A minibinder for an acidic face of an F420-dependent oxidoreductase

This site on the PPOX class F420-dependent oxidoreductase from Acrocarpospora mixes carboxylates and a couple of arginines with small nonpolar patches. The chemical problem is to cover the nonpolar surface without stranding charges away from water or a partner. Nothing here is measured: both structures and outcomes are computational predictions.

Target sequence: MSGSQLGGEGGYVGAMEQREARERFLRARAGVLGTGGSDDGPHLVPIVFVVEGDVIAFAVDHKPKRTKDLRRLRNIARDDRVCVLVDHYEEDWTRLWWVRADGRAGVVEDAGVQEEWIGRLVERYEQYREQRPEGPVVAISVERWRGWSYQALDE

Starting binder, 91 residues: MTKEEYKELLKALRPAALVLSARKPGGKKNFSDEEIREVLREILKREFGGKDVEKLVDKTIKLRKEFIKEEGLNPADPSELFKKVREKVKQ

Predicted starting complex, target first:
């Protein structure tokens, strides 16, 4: 396996069909959000999320305990192009894979839509059932689901 | 409309409105019948494997139109639609 590119050219089958990439994305419990638009360069933060159709949504807690959540909102306002990466690492490298959703992010402005997304997040994550997020909610309209796996035709 | 029809409408339209809202930030724009049909087709195909999707889309569109007329709603306001449909499902 090529160490310079864990994806694409290193594996036999490599590129994952968009439907399969989405399906693997849906099963993941967490991902890494990538945003641009910062004077400090690219910004990466973990998120938990829900998906409906080709939309990924996550909650941003605007209360002042986490200044980095405000950074995510500023970055998105400057450049709405974002990605979310989910990967699988294990020592049997024939079982490695990753998926990435590329899309455009926006803050949900409609209160009813925001409450519906929050309800789905509460359903999926125990911590949110204990401490319901107040928002805002960011929704990502996915333009492309990409993925790579070393053995796409096996299990 | 019956209680079962309200439930059917809510089940189909909730995910569609979430998707449509994300595609058009700013929230208050009308969606054309074709835009709604296309998103419903995507959602229902995934949930039911493509079987009878066009029948389900047609039924959902018909129920939505009937509900909007019955309740005197503004079709451009997805929050009002969801609130009213949820109320009918609850009684």
């Amino acid at each position: 396996m090529s160490g310079s590119q864990l994806g694409g050219e290193g594996g036999y089958v490599g590129a994952m069909e968009q439907r399969e990439a989405r399906e693997r994305f849906l099963r993941a419990r967490a991902g890494v959000l990538g945003t641009g638009g910062s004077d400090d360069g690219p910004h990466l933060v973990p998120i938990v999320f829900v998906v409906e159709g080709d939309v990924i949504a996550f909650a941003v807690d605007h209360k002042p305990k986490r200044t980095k959540d405000l950074r995510r909102l500023r970055n998105i306002a400057r450049d709405d192009r974002v990605c979310v990466l989910v990967d699988h690492y294990e020592e049997d490298w024939t079982r490695l894979w990753w998926v990435r959703a590329d899309g455009r992010a926006g803050v949900v402005e409609d209160a009813g839509v925001q409450e519906e997304w929050i309800g789905r997040l509460v359903e999926r994550y125990e911590q949110y059932r204990e401490q319901r997020p107040e928002g805002p909610v960011v929704a990502i309209s996915v333009e492309r689901w990409r993925g790579w796996s070393y053995q796409a035709l096996d299990e | 409309m019956t209680k079962e029809e309200y439930k059917e409408l809510l089940k189909a339209l909730r995910p569609a409105a979430l998707v449509l809202s994300a595609r058009k930030p700013g929230g208050k724009k009308n969606f054309s019948d074709e835009e709604i049909r296309e998103v419903l087709r995507e959602i229902l195909k995934r949930e039911f494997g493509g079987k009878d999707v066009e029948k389900l889309v047609d039924k959902t569109i018909k129920l939505r139109k009937e509900f909007i007329k019955e309740e005197g709603l503004n079709p451009a306001d997805p929050s009002e639609l969801f609130k009213k449909v949820r109320e009918k499902v609850k009684q």

All mutations are in the binder. Each round modifies the best design so far, the incumbent, and is compared with it. Mutations carry forward only when the variant ranks higher.

Round 1 is Gly26Asn + Glu47Arg. Loop residue Gly26 grazes target Glu109, while Glu47 in helix 2 has no lasting contact. The pair ranks higher and is kept. Neither new side chain steadily touches the target, so contacts do not explain the gain.

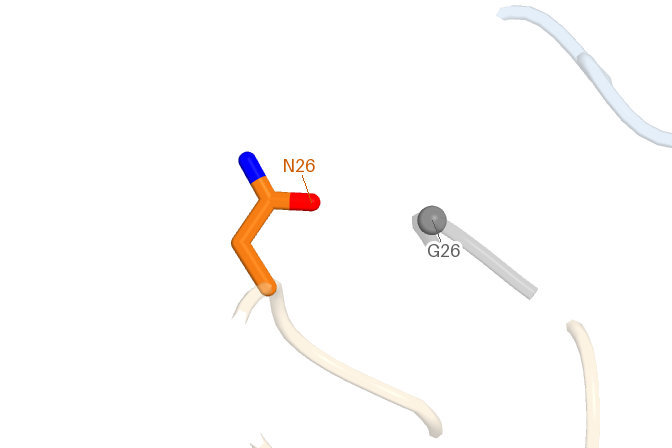
Gly26Asn, with the old residue gray and the new orange; target residues, otherwise blue, are too distant to appear. The close-ups each come from a single predicted structure, whose polar contacts are dashed; the text counts only contacts that most of the models share.

Round 2 is Pro15Leu + Leu56Glu. Pro15 in helix 1 rests against target Glu52, and Leu56 in helix 3 is off the interface. The calculation strongly disfavors the pair. It finds no reliable binding pose, and either change could be responsible.

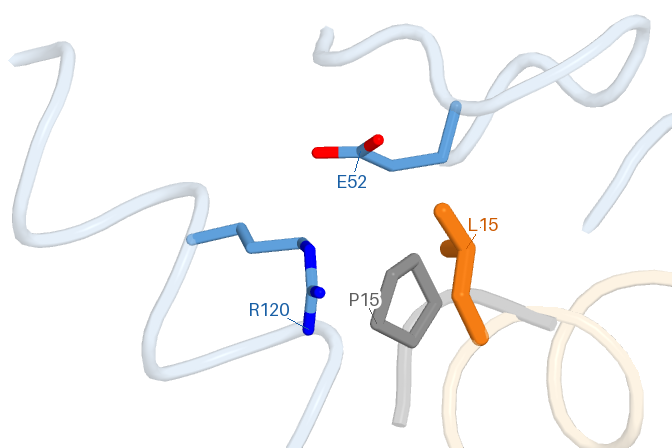
Pro15Leu with target Glu52 and Arg120.

Round 3 is Arg14Phe + Glu34Pro + Leu63Ala + Pro78Phe. Only Arg14, in helix 1, engages the target, through a salt bridge to its Glu116. The set is computed to be favorable and becomes the incumbent. Phe78 in helix 4 lies against target Asp110 and Val113, while Phe14 brushes target Glu116 and Arg120. Added packing may outweigh the lost bridge and the new proximity of binder Arg47 to target Arg120, though no mutation is tested alone.

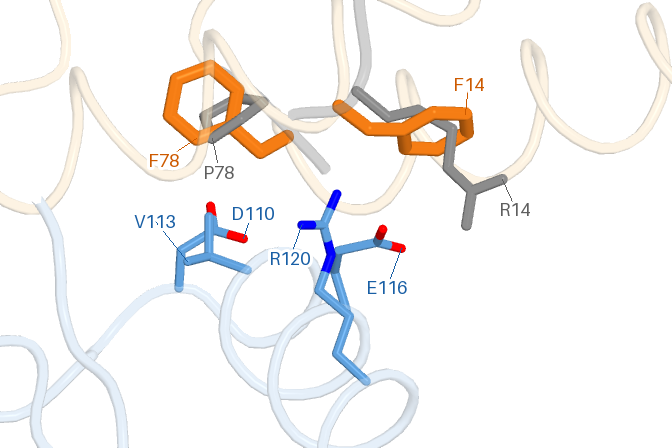
Pro78Phe and Arg14Phe with target Asp110, Val113, Glu116 and Arg120.

Round 4 is Val19Thr + Arg47Lys + Ser79Pro + Arg86Gln. Val19 touches target Glu52 and Val55, and Arg47 now pairs with that glutamate. In helix 4, Ser79 hydrogen-bonds to the backbone of target Gly112, and Arg86 bridges to target Glu116. The variant ranks far lower. It cannot be placed confidently, perhaps because several polar links are disturbed together.

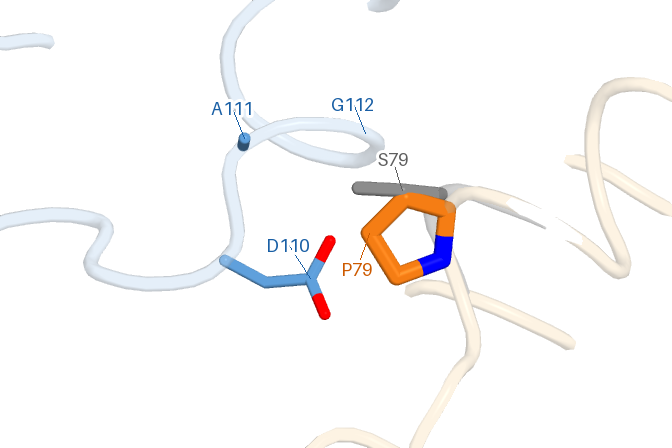
Ser79Pro, overlaid on the earlier pose, with target Asp110, Ala111 and Gly112.

Round 5, Pro15Leu + Glu80Ala, replaces the proline beside target Glu52 and a helix 4 glutamate with no target partner. It is computed to be very unfavorable. No dependable pose emerges, and although suspicion falls on Leu15, its effect is not isolated.

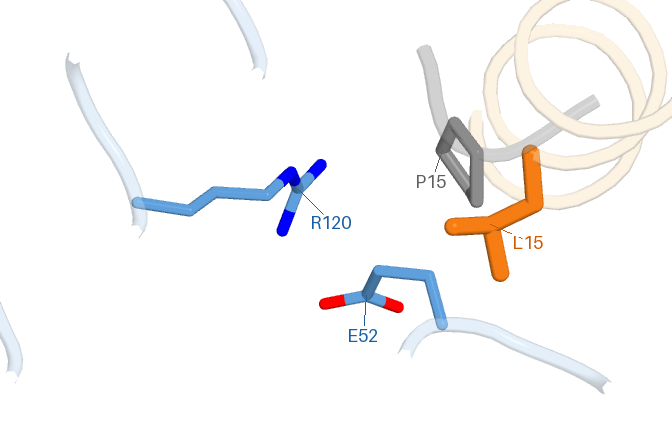
Pro15Leu beside target Glu52 and Arg120.

Round 6 is Leu18Tyr + Ile43His + Arg46Trp + Arg86Lys. Leu18 in helix 1 nestles among target Glu52, Val113, Glu116, Trp117 and Arg120. In helix 2, Ile43 skims target Glu52, and Arg46 lies against target Arg22 and Gly53 while bridging to target Asp54. Arg86 pairs with target Glu116. The set ranks far lower. Its placement is uncertain, and tyrosine may be too bulky for the leucine's niche.

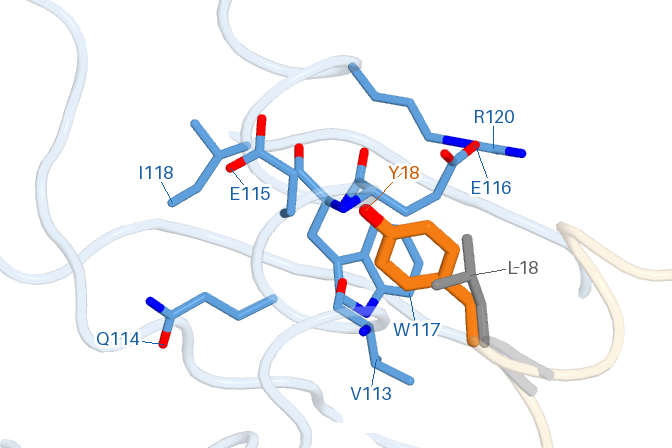
Leu18Tyr, overlaid on the earlier pose, with target residues including Val113, Glu116, Trp117 and Arg120.

Round 7 is Pro15Ala + Arg23Met + Arg47Ala + Phe78Val. Pro15 and Arg47 contact target Glu52, Arg23 just reaches target Ser141, and Phe78 covers target Asp110 and Val113. This is heavily disfavored by the calculation. No clear pose remains, plausibly because packing and a salt bridge are trimmed together.

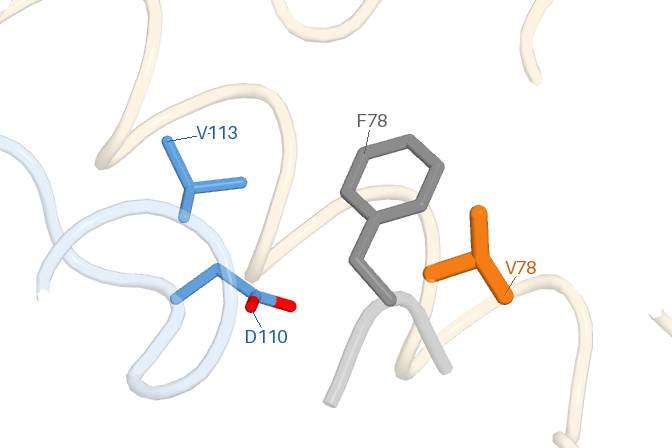
Phe78Val, overlaid on the earlier pose, with target Asp110 and Val113.

Round 8, Leu9Ala + Val53Thr, changes residues in helices 1 and 3 that lack steady target contacts. It ranks much lower. The pose becomes unreliable; one possibility is that these nonpolar side chains support the binder's own fold.

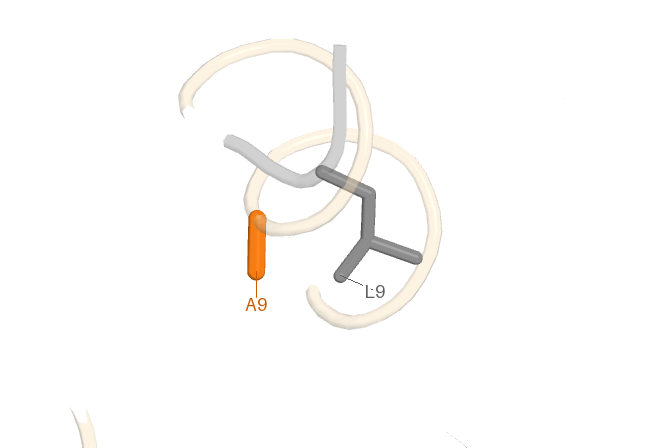
Leu9Ala, overlaid on the earlier pose, with no target residue in range.

Round 9, Leu9Ala + Pro15Leu, combines the noncontacting leucine position with the proline on target Glu52. The result is computed to be highly unfavorable. There is no trustworthy pose, and both mutations have appeared in losing pairs, so blame cannot be assigned.

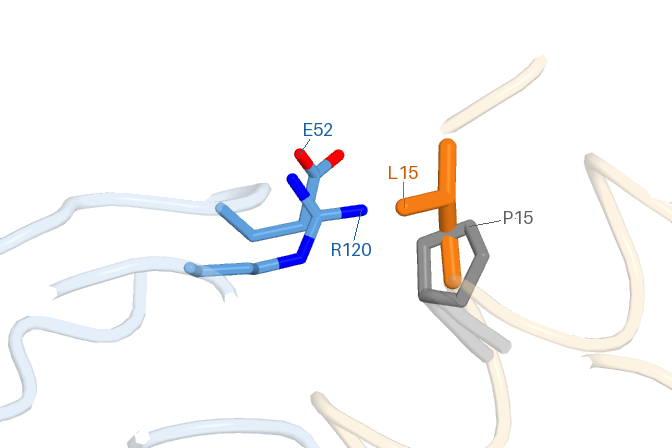
Pro15Leu near target Glu52 and Arg120.

Round 10 is Phe14Tyr + Val19Ile. Phe14 lightly touches target Glu116 and Arg120, and Val19 sits on target Glu52 and Val55. The pair ranks lower. Both replacements keep those contacts, while binder Lys29 gains packing against target Asp110 and binder Arg46 leaves target Gly53. The extra bulk may shift the fit.

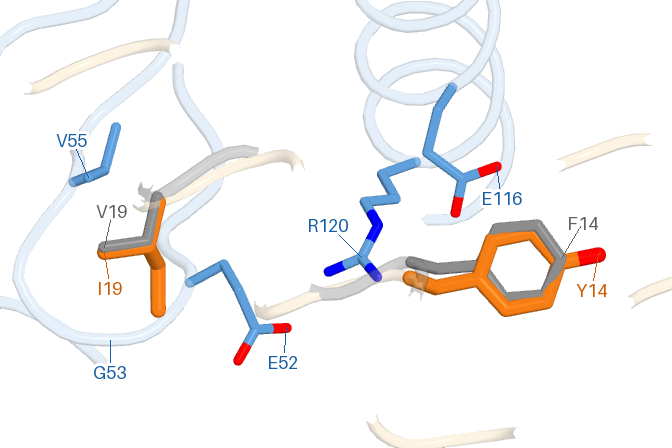
Val19Ile and Phe14Tyr with target Glu52, Gly53, Val55, Glu116 and Arg120.

Round 11, Pro15Arg + Arg46Glu, alters the neighbor of target Glu52 and the partner of target Asp54. The calculation disfavors it. Arg15 gains a salt bridge to target Glu52, but Glu46 only grazes target Arg22, and binder Leu18 loses target Glu52 and Val113. These losses probably cost more than the new bridge returns.

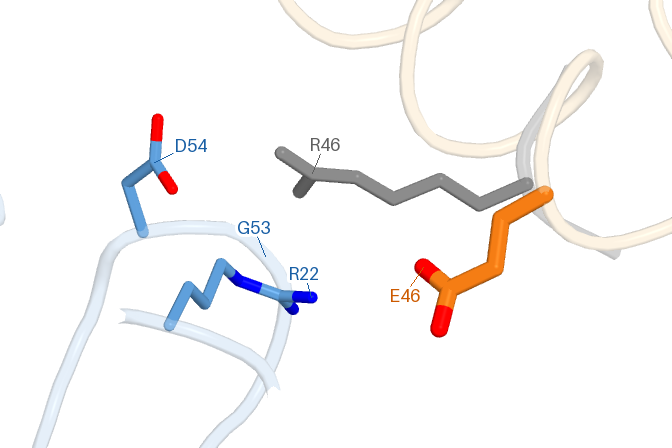
Arg46Glu with target Arg22, Gly53 and Asp54.

Round 12 is Ser21Ala + Arg46Leu + Arg47Trp + Phe82Ser. Ser21 touches target Val113, the arginines bridge to target Asp54 and Glu52, and Phe82 in helix 4 covers target Gly112, Val113 and Glu116. The variant ranks far lower. It has no convincing pose, possibly from losing an aromatic contact along with both charge pairs.

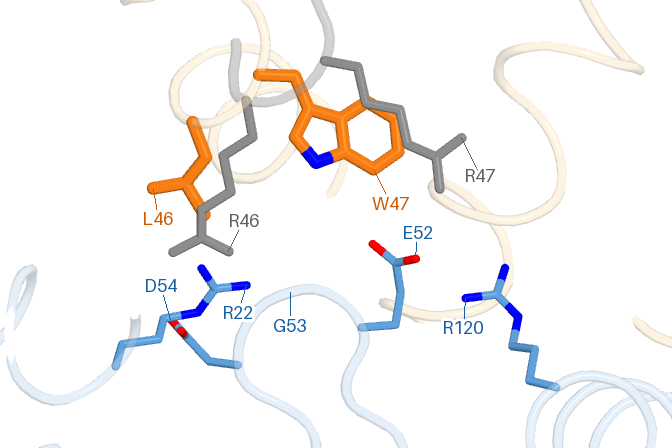
Arg47Trp and Arg46Leu, overlaid on the earlier pose, with target Arg22, Glu52, Asp54 and Arg120.

Round 13, Leu18Phe + Ser79Asp, changes the leucine against target Trp117 and the serine bonded to target Gly112. It is strongly disfavored by the calculation. No pose is well supported: the ring may crowd the niche, or the aspartate may repel target Asp110.

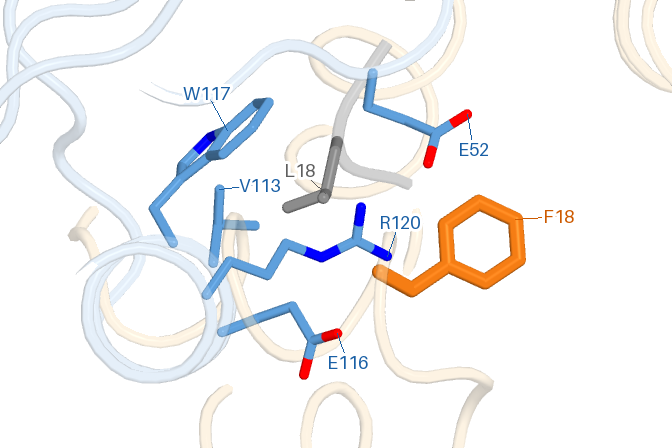
Leu18Phe, overlaid on the earlier pose, with target Glu52, Val113, Glu116, Trp117 and Arg120.

Round 14 is Phe14Ile + Leu18Tyr + Arg46Glu + Phe78His, at positions whose target contacts include Glu116, Trp117, Asp54 and Val113, respectively. The set is computed to be very unfavorable. Placement is unresolved, with crowding at position 18 and an acid facing target Asp54 both plausible causes.

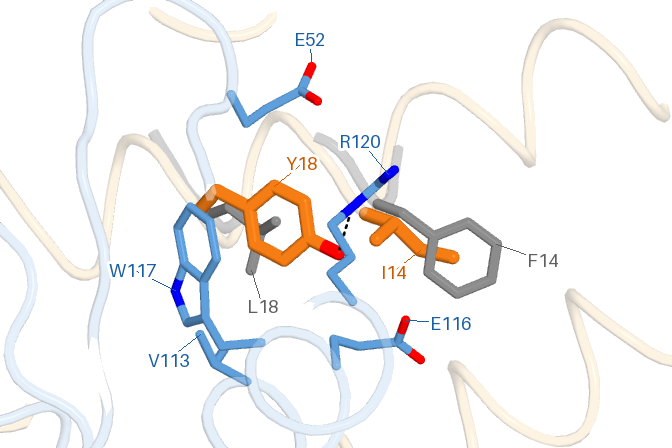
Leu18Tyr and Phe14Ile with target Glu52, Val113, Glu116, Trp117 and Arg120.

Round 15, Leu18Phe + Arg46Lys, revisits the residues touching target Trp117 and Asp54. It ranks far lower. The pose is again uncertain. Every aromatic tried at position 18 shares this result, suggesting a limit on size or shape.

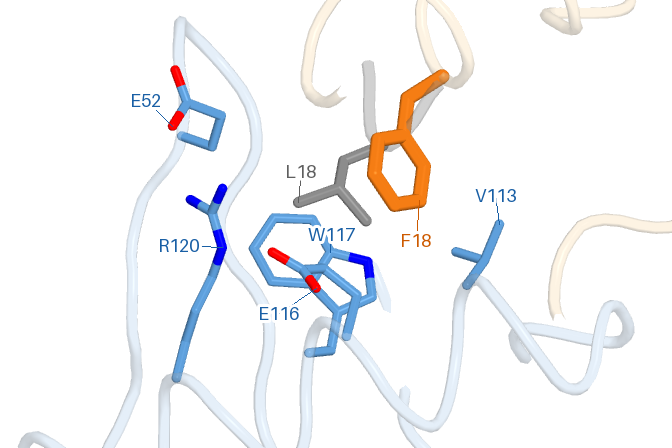
Leu18Phe on the earlier pose, amid target Glu52, Val113, Glu116, Trp117 and Arg120.

Round 16 is Lys29Asn + Phe78Arg. Loop residue Lys29 bridges to target Asp110, and Phe78 rests on that aspartate and target Val113. The calculation sharply disfavors the pair. No reliable complex results; arginine may replace neither the lysine's bridge nor the ring's packing.

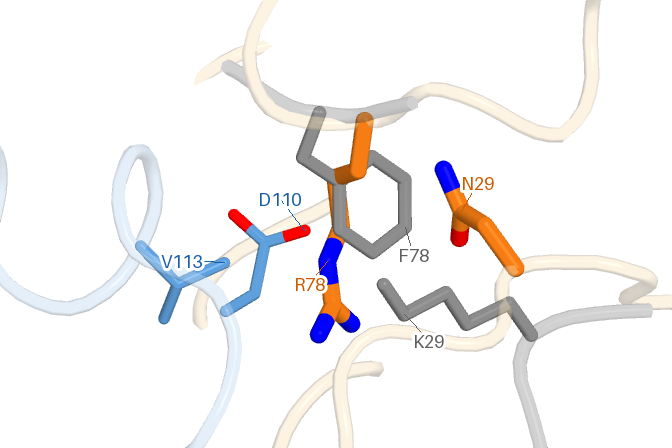
Phe78Arg and Lys29Asn, overlaid on the earlier pose, with target Asp110 and Val113.

Round 17 is Pro15Leu + Ala17Leu. Pro15 touches target Glu52, while Ala17, also in helix 1, has no steady target contact. The pair ranks far higher and becomes the incumbent. Leu15 still meets target Glu52, and Leu17 stays off the interface. Target Glu116 gains packing from binder Arg86 and a salt bridge from binder Lys90, while binder Leu18 loses target Val113 and Arg120. Removing proline may regularize the helix, but Pro15Leu loses with three other partners. Either Leu17 supplies something important, perhaps internal packing, or those partners mask a benefit.

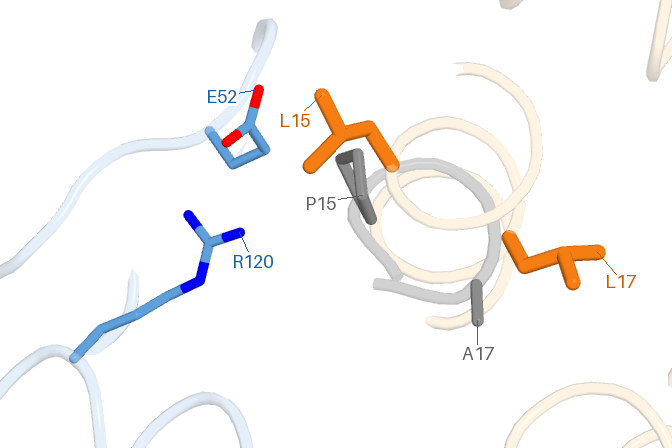
Pro15Leu and Ala17Leu with target Glu52 and Arg120.

Round 18 is Arg46Lys + Leu81Val. Arg46 contacts target Arg22, Gly53 and Asp54, while Leu81 in helix 4 has no target partner. The ranking is essentially unchanged, so the incumbent stays. Lys46 remains near target Arg22 without the packing or salt bridge, suggesting that these are dispensable in this background.

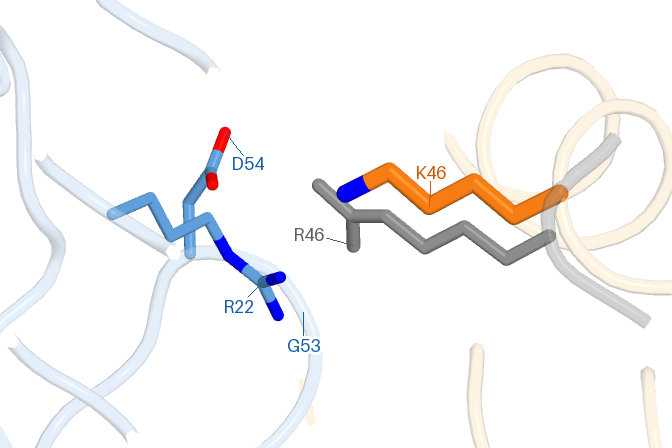
Arg46Lys with target Arg22, Gly53 and Asp54.

The best design is that of round 17, which ranks far above the start and has a confidently predicted interface. It carries Arg14Phe + Pro15Leu + Ala17Leu + Gly26Asn + Glu34Pro + Glu47Arg + Leu63Ala + Pro78Phe.

Final sequence: MTKEEYKELLKALFLALLVLSARKPNGKKNFSDPEIREVLREILKRRFGGKDVEKLVDKTIKARKEFIKEEGLNPADFSELFKKVREKVKQ

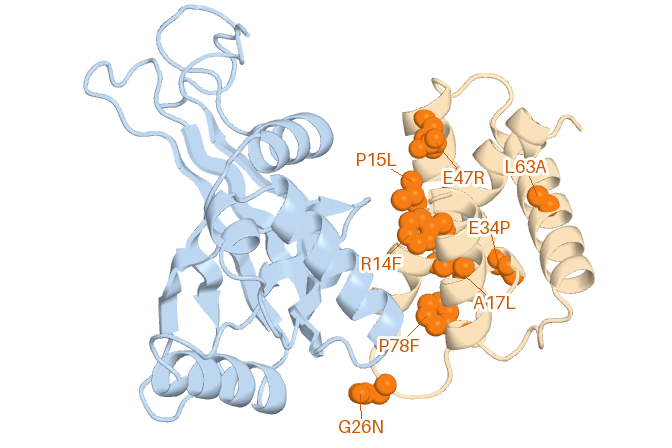
The final complex, with the target pale blue, the binder pale orange and the changed side chains as orange spheres.

The predictions favor a nonpolar center with basic residues around it. On binder helix 1, that means aliphatic Leu15, Leu18, Val19 and Ala22 over target Glu52, Val55 and Trp117, with Leu17 accompanying Leu15. Aromatic Phe14, Phe78 and Phe82 cover the stretch around target Val113 and Glu116, and small, neutral Ser79 hydrogen-bonds to target Asp110. Binder Arg86 and Lys90 pair with target Glu116, and position 46 appears to accept either arginine or lysine.

The predictions disfavor variants with aromatics at binder position 18, acids at 46 or 79, replacements for Phe78 or Phe82, or smaller or more polar residues at 9, 53 and 56. All of these come from combined mutations, so each individual preference remains an inference.